# Fitting a minibinder to an archaeal DUF433 protein

The surface covered on this target, a DUF433 domain-containing protein from Archaea, spans helices and the loops beside them. It mixes arginines and other polar groups with aromatic and aliphatic side chains. The binder, 93 residues long, meets it mainly with its second helix.

Target sequence: MVELNEGLFIVKTKGIVGGVARIKGSRVRVSDIAVDYDYHGLSPEEIAEQYPTISASDVHAALSYYRENPGKIREEIKERENAFKER

Starting binder: MSKEEKAKEIVDEGVRKVSEAIKKGYSGITVEGMVNSLVDRIVNVLGKEPELLLEKLLRFAERLEKLGDIPVEGLPVKEGLLKRHEEVKKARQ

This is the structural model for those sequences.
Amino acid sequence: MVELNEGLFIVKTKGIVGGVARIKGSRVRVSDIAVDYDYHGLSPEEIAEQYPTISASDVHAALSYYRENPGKIREEIKERENAFKER
Amino acid sequence: MSKEEKAKEIVDEGVRKVSEAIKKGYSGITVEGMVNSLVDRIVNVLGKEPELLLEKLLRFAERLEKLGDIPVEGLPVKEGLLKRHEEVKKARQ
């Protein structure tokens, strides 16, 4: 049931990971990629190695989306971090 | 390579990578994303074999639980993996 990668790499779909921005064909969120890149200092290639359903090209697309939508993605990161602290 | 053998490889390497991410102190965000991606891959390989798929997801959950405190949302890992599997099915698309 994984979506095929057909060129437009970032989508939002109601009912999939809360409707947030994700890599098409995967449940890997743009915010996952943003954390790996900004907080863990991983290269796009290293990030792609963490997620078997995405490519380095997908990672670059996610980072471009993040640069265009930094406030939304950073807010999502804060919400997710708060959720993990209460577990 | 059979689908079952491929799924076993995905689980083995996936557990190793999650263990390394935890040892490196990566956030629960990263670990959750890794688990989501691994479940998606297992479903891709075994999606037409539902009993084998469930067996491998439960095995994967067991191995993740043995890593200790995994920073993934507070349901038992087995239930969380099944929930992620349902999201992949995209019944609402």

All structures and binding effects described here are computed rather than measured. Each round makes substitutions in the template, the best binder so far, and is judged against it.

## Round 1

Would you expect valine 88 to phenylalanine to push predicted affinity up or down? Far down. Binder Val88, in helix 4, has no steady contact with the target, and the variant cannot be confidently placed. No lost contact explains this, though the bulky ring may disturb the binder's own packing. The template keeps valine.

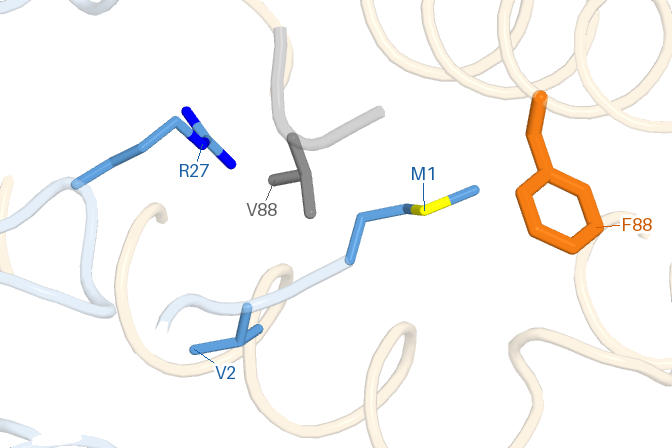
Valine 88 to phenylalanine, overlaid on the template's pose, with the old side chain gray, the new one orange, and target Met1, Val2 and Arg27 blue. Throughout, dashed lines are the polar contacts of just the one model drawn; the text goes by what most predictions agree on, which may be fewer bonds.

## Round 2

Does glutamate 32 to glycine strengthen predicted binding? No, it gets much weaker. Binder Glu32, in helix 2, forms salt bridges with target Arg29 and Arg80 and rests against Phe84. With glycine, no reliable complex emerges, probably because the charge pairing is gone; glycine may also loosen the helix. Glutamate stays.

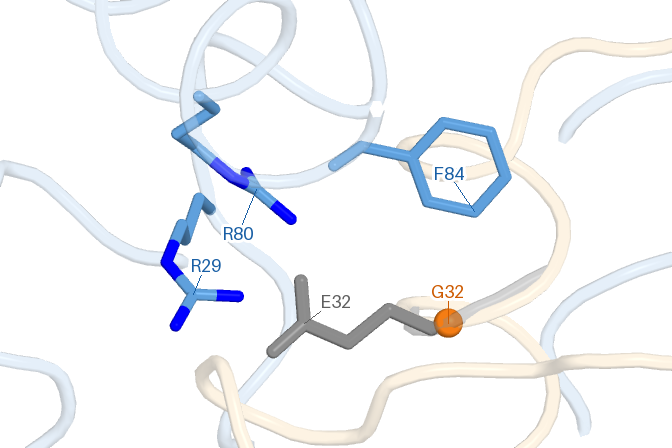
Glutamate 32 to glycine, beside target Arg29, Arg80 and Phe84.

## Round 3

How, does asparagine 36 to histidine change modelled binding? It leaves binding about as is. Binder Asn36, in helix 2, lies against target Arg27 and hydrogen-bonds to it. Histidine keeps only the packing, while binder Asp40 gains a hydrogen bond to target Ser26, which may compensate. The template is unchanged.

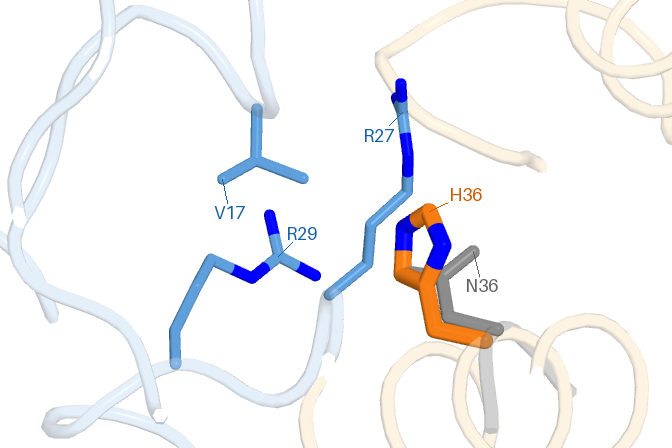
Asparagine 36 to histidine, with target Val17, Arg27 and Arg29.

## Round 4

Do tyrosine 26 to methionine and arginine 84 to leucine together move predicted affinity up or down? Sharply down. Binder Tyr26, in a loop, leans on target His40, and binder Arg84, in helix 4, lies along target Arg27 despite their like charges. The variant has no trustworthy placement, and this round cannot apportion the blame. Neither substitution is kept.

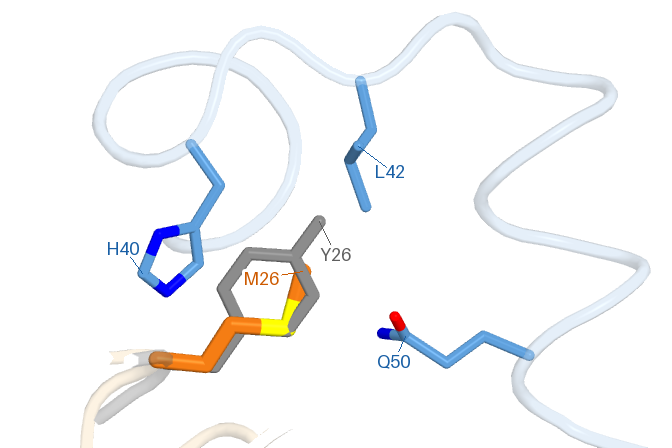
Tyrosine 26 to methionine, near target His40, Leu42 and Gln50.

## Round 5

Do threonine 30 to serine and serine 37 to glutamate strengthen computed binding? No, it becomes far weaker. In helix 2, binder Thr30 hydrogen-bonds to target Asp36 and His40. Binder Ser37 nestles against target Tyr51 and Pro52 and hydrogen-bonds to the backbone and side chain of Thr53. The variant finds no dependable fit. Glutamate may be too large here, but either change could be responsible, and both are dropped.

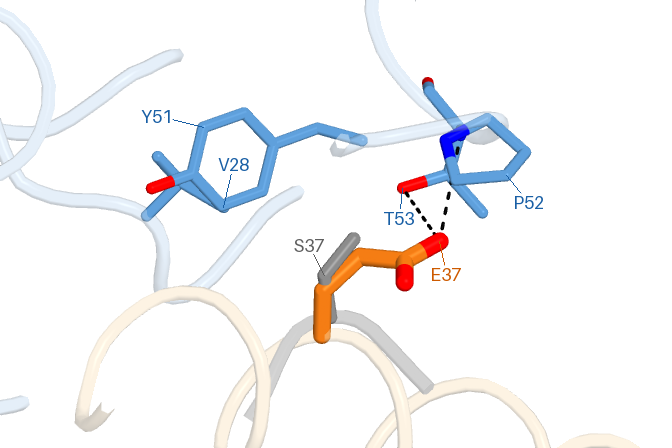
Serine 37 to glutamate, with target Tyr51, Pro52 and Thr53.

## Round 6

How does aspartate 40 to serine change predicted binding? It erodes binding severely. Binder Asp40, in helix 2, forms a salt bridge with target Arg27 and a hydrogen bond to its backbone. With serine, the binder's placement becomes uncertain, plausibly because a shorter, neutral side chain cannot hold that loop. Aspartate remains.

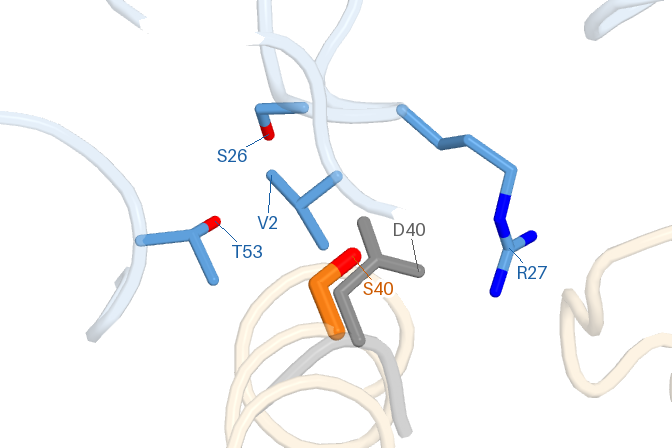
Aspartate 40 to serine, overlaid on the template's pose near target Ser26, Arg27 and Thr53.

## Round 7

In your view, does serine 37 to phenylalanine send modelled affinity up or down? A long way down. The binder's small serine hydrogen-bonds to target Thr53 while tucked against Tyr51 and Pro52. Phenylalanine has no hydroxyl and probably crowds this loop, and no convincing complex results. Serine is retained.

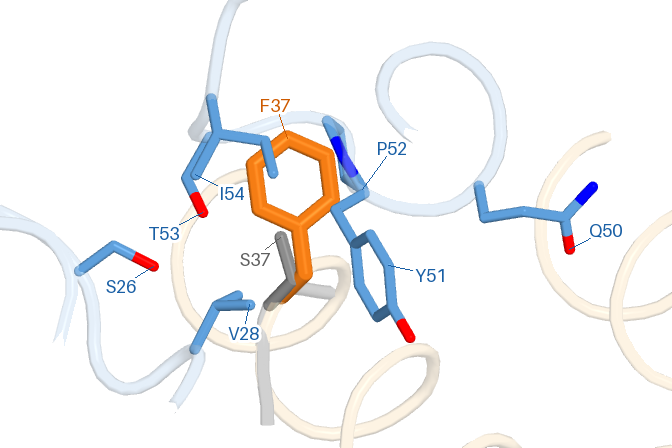
Serine 37 to phenylalanine, overlaid on the template's pose by target Tyr51, Pro52 and Thr53.

## Round 8

Does leucine 38 to tyrosine strengthen predicted binding? Yes, greatly. Old and new side chains alike reach from binder helix 2 to target Pro52. Elsewhere, the backbone of binder Gly74 gains a hydrogen bond to target Arg87, and binder Lys17 loses its bond to the backbone of target Glu49. Aromatic rings stack well on proline, which may explain a gain that the contacts alone do not. Tyr38 enters the template.

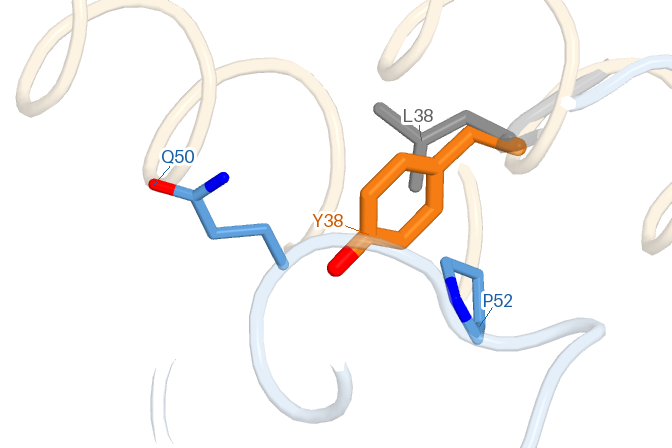
Leucine 38 to tyrosine, beside target Gln50 and Pro52.

## Round 9

What does glutamate 32 to arginine do to computed binding? It erodes binding badly. Binder Glu32 pairs with target Arg29 and Arg80, whereas the variant has no credible bound arrangement. The lost acid is the likely cause, perhaps compounded by repulsion among the arginines. The template keeps glutamate.

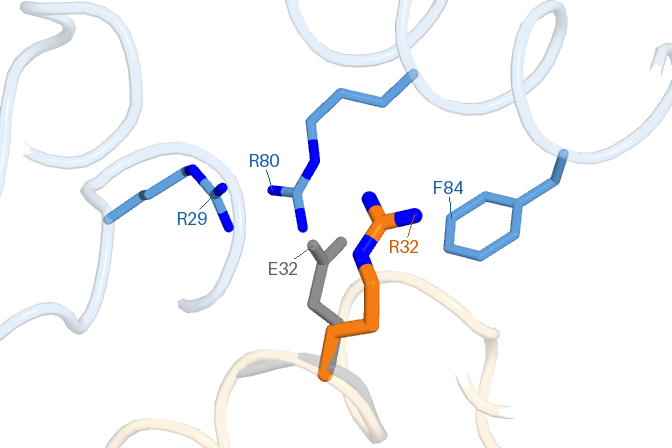
Glutamate 32 to arginine, overlaid on the template's pose with target Arg29, Arg80 and Phe84.

## Round 10

Would isoleucine 29 to valine push predicted affinity up or down? Steeply down. Binder Ile29, early in helix 2, sits among target Val35, Ile77, Arg80 and Phe84. Valine is only a carbon smaller, yet the model no longer settles on a complex, suggesting that this largely nonpolar pocket needs a close match in shape. Isoleucine stays.

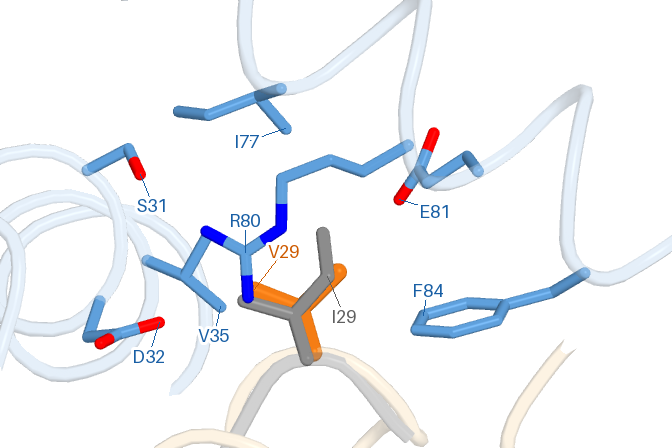
Isoleucine 29 to valine, among target Val35, Ile77, Arg80 and Phe84.

## Round 11

Do glycine 28 to aspartate and arginine 41 to aspartate strengthen modelled binding? Yes, they do. Both lie in binder helix 2. Gly28 only grazes target Phe84, whereas Asp28 rests against it. Binder Arg41 touches target Pro52, and its replacement touches Thr53 as well.

Binder Asn36 gains a hydrogen bond to target Arg27, while binder Pro71 and Gly74 lose contact with target Arg87. Added negative charge may suit this arginine-rich surface, but neither substitution can be credited alone. Both join the template.

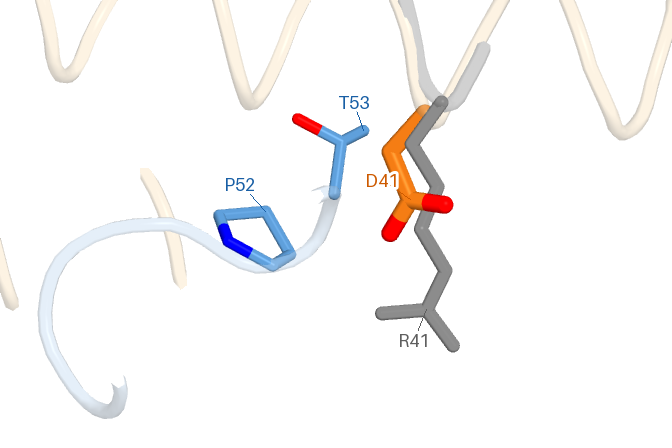
Arginine 41 to aspartate, next to target Pro52 and Thr53.

## Round 12

Briefly, how does serine 37 to tyrosine change predicted binding? It erodes binding heavily. Binder Ser37 hydrogen-bonds to target Thr53 at close range. Tyrosine also carries a hydroxyl, but at the far end of a ring that presumably does not fit, and the variant cannot be reliably positioned. The template stands.

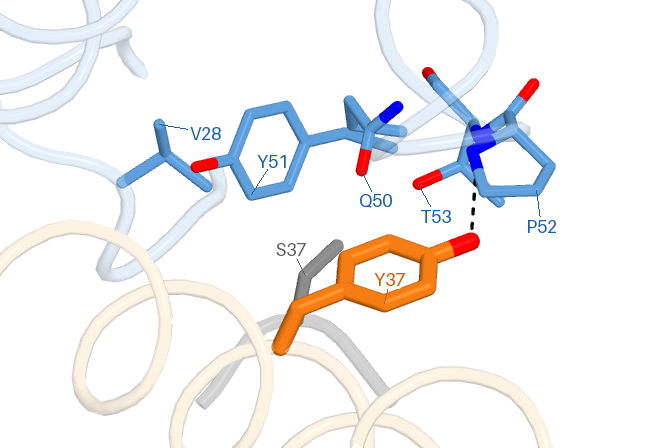
Serine 37 to tyrosine, with target Tyr51, Pro52 and Thr53.

## Round 13

Do aspartate 28 to glycine and asparagine 36 to glutamate take computed affinity up or down? Down. Binder position 28 gives up most of its contact with target Phe84, and position 36 trades hydrogen bonds and packing with target Arg27 for a salt bridge. Binder Asp40 loses its own bridge to that arginine, perhaps through competition, and binder Val72 replaces Pro71 against target Phe84. The substitutions' effects cannot be separated, and neither is kept.

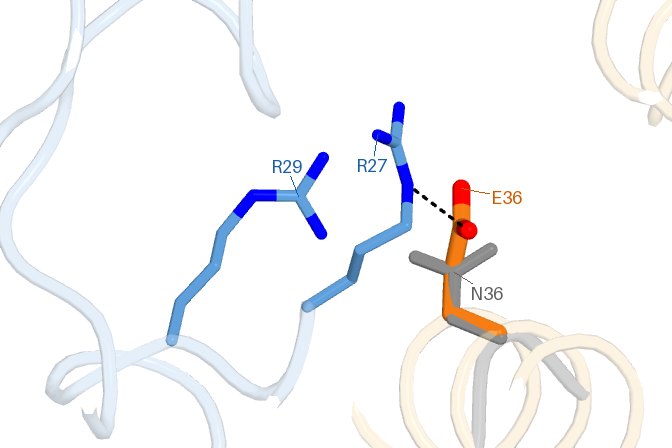
Asparagine 36 to glutamate, near target Arg27 and Arg29.

## Round 14

Does serine 37 to lysine strengthen predicted binding? No, it gets far weaker. Serine's close fit against target Tyr51, Pro52 and Thr53 gives way to an ill-defined complex. Lysine is flexible, but seemingly still too long for the space, and its charge would be costly to bury. Serine remains.

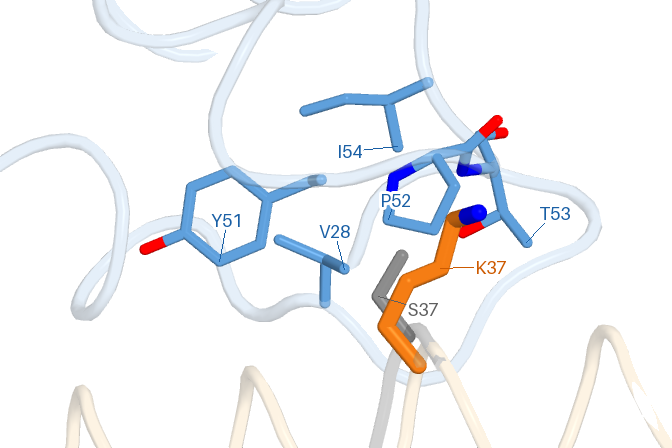
Serine 37 to lysine, overlaid on the template's pose beside target Tyr51, Pro52 and Thr53.

## Round 15

How does proline 71 to methionine change modelled binding? It boosts binding. Binder Pro71, in a loop, touches target Phe84, while methionine also reaches Arg87. The longer, pliable side chain plausibly covers this patch better.

Binder Asp40 now lies against target Ser26 and Thr53, and binder Glu73 against target Val17. Target Arg27 loses a hydrogen bond from binder Asn36 and its salt bridge with binder Asp40, so these appear dispensable here. Met71 is carried forward.

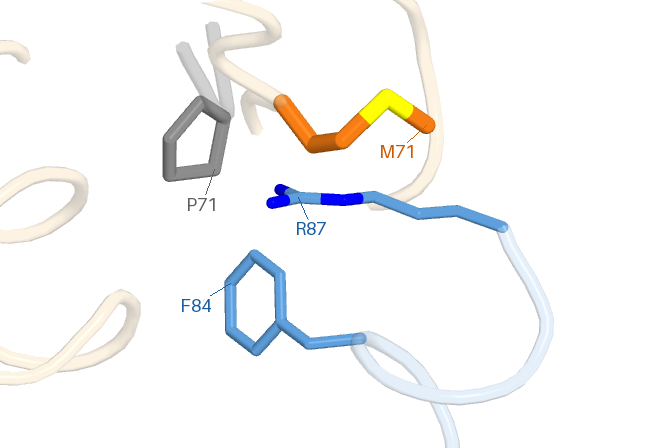
Proline 71 to methionine, with target Phe84 and Arg87.

## Round 16

Would you guess that serine 37 to leucine moves predicted affinity up or down? Far down. Leucine cannot make serine's side-chain hydrogen bonds to target Thr53, and the binder has no clear seat on the target. Aromatic, charged and aliphatic replacements all fare poorly, which points to a need for a small polar group. The template keeps serine.

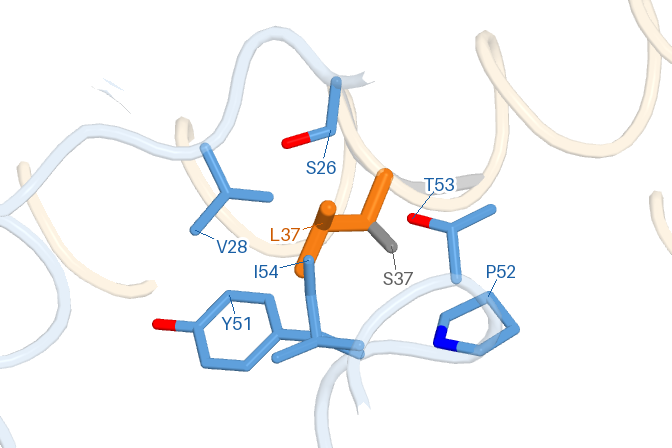
Serine 37 to leucine, overlaid on the template's pose near target Tyr51, Pro52 and Thr53.

## Round 17

Does arginine 84 to leucine, on its own, strengthen computed binding? No, it gets weaker. Leucine still touches target Arg27 and removes a close pairing of like charges. Binder Asp40 shifts its packing from target Thr53 to Arg27, and binder Ile29 gains contact with target Asp32. These changes do not readily explain the loss. Arginine stays.

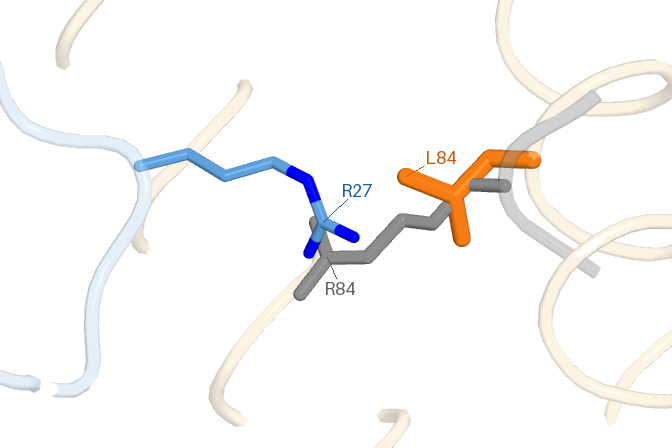
Arginine 84 to leucine, beside target Arg27.

## Round 18

What does glutamate 32 to isoleucine do to predicted binding? It erodes binding drastically. Binder Glu32 bridges target Arg29 and Arg80 and touches Phe84. Isoleucine offers nonpolar surface but no charge, and yields no secure placement. As with glycine and arginine, the missing carboxylate is the likely cause. Glutamate is retained.

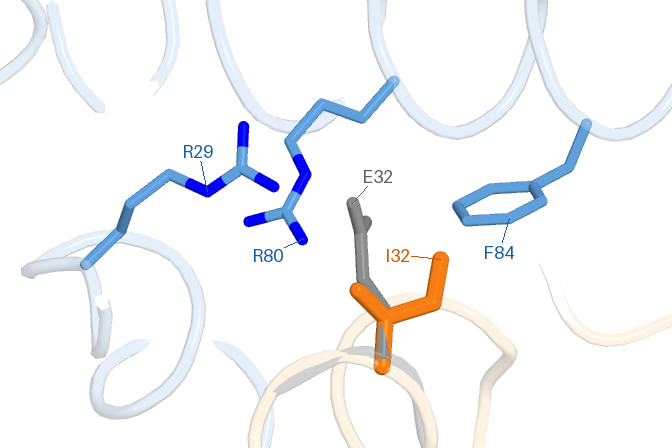
Glutamate 32 to isoleucine, overlaid on the template's pose with target Arg29, Arg80 and Phe84.

## Round 19

Does isoleucine 29 to tryptophan push modelled affinity up or down? Down, by a lot. Tryptophan keeps the contacts with target Val35, Ile77, Arg80 and Phe84 and adds Ser31. Binder Ser27 gains a hydrogen bond to target His40, while binder Glu32 leaves target Phe84. The contacts hardly account for so large a drop, but the ring may overfill a pocket that valine underfills. The template is unchanged.

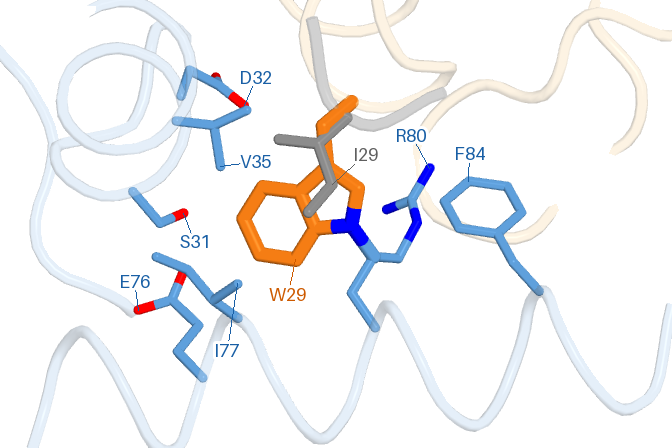
Isoleucine 29 to tryptophan, among target Ser31, Val35, Ile77, Arg80 and Phe84.

## The resulting design

The best design is the template from round 15, predicted to bind far better than the start. It carries glycine 28 to aspartate, leucine 38 to tyrosine, arginine 41 to aspartate and proline 71 to methionine.

Final binder: MSKEEKAKEIVDEGVRKVSEAIKKGYSDITVEGMVNSYVDDIVNVLGKEPELLLEKLLRFAERLEKLGDIMVEGLPVKEGLLKRHEEVKKARQ

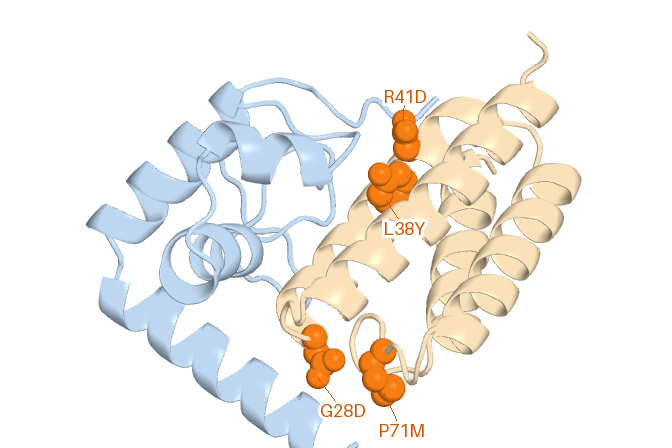
The final complex, with the target pale blue, the binder pale orange and the side chains that differ from the start as orange spheres.

## What this target wants

The predictions favor an interface carried by binder helix 2. Position 29 needs a nonpolar side chain of isoleucine's size, and position 32 an acid facing target Arg29 and Arg80. Position 37 needs serine's small hydroxyl beside target Thr53, and position 40 does far better with aspartate than serine at the backbone of target Arg27.

Around that core, the predictions favor binder Tyr38 on target Pro52, binder Met71 across target Phe84 and Arg87, and aspartates at binder positions 28 and 41, introduced only as a pair. Binder Tyr26 and Thr30 are prudent to keep, though neither is tested alone.

In the binder, the predictions argue against enlarging Ser37, resizing Ile29, removing the charge of Glu32 or putting a bulky ring at position 88. They also favor keeping binder Arg84 over leucine, even though it sits beside a target arginine.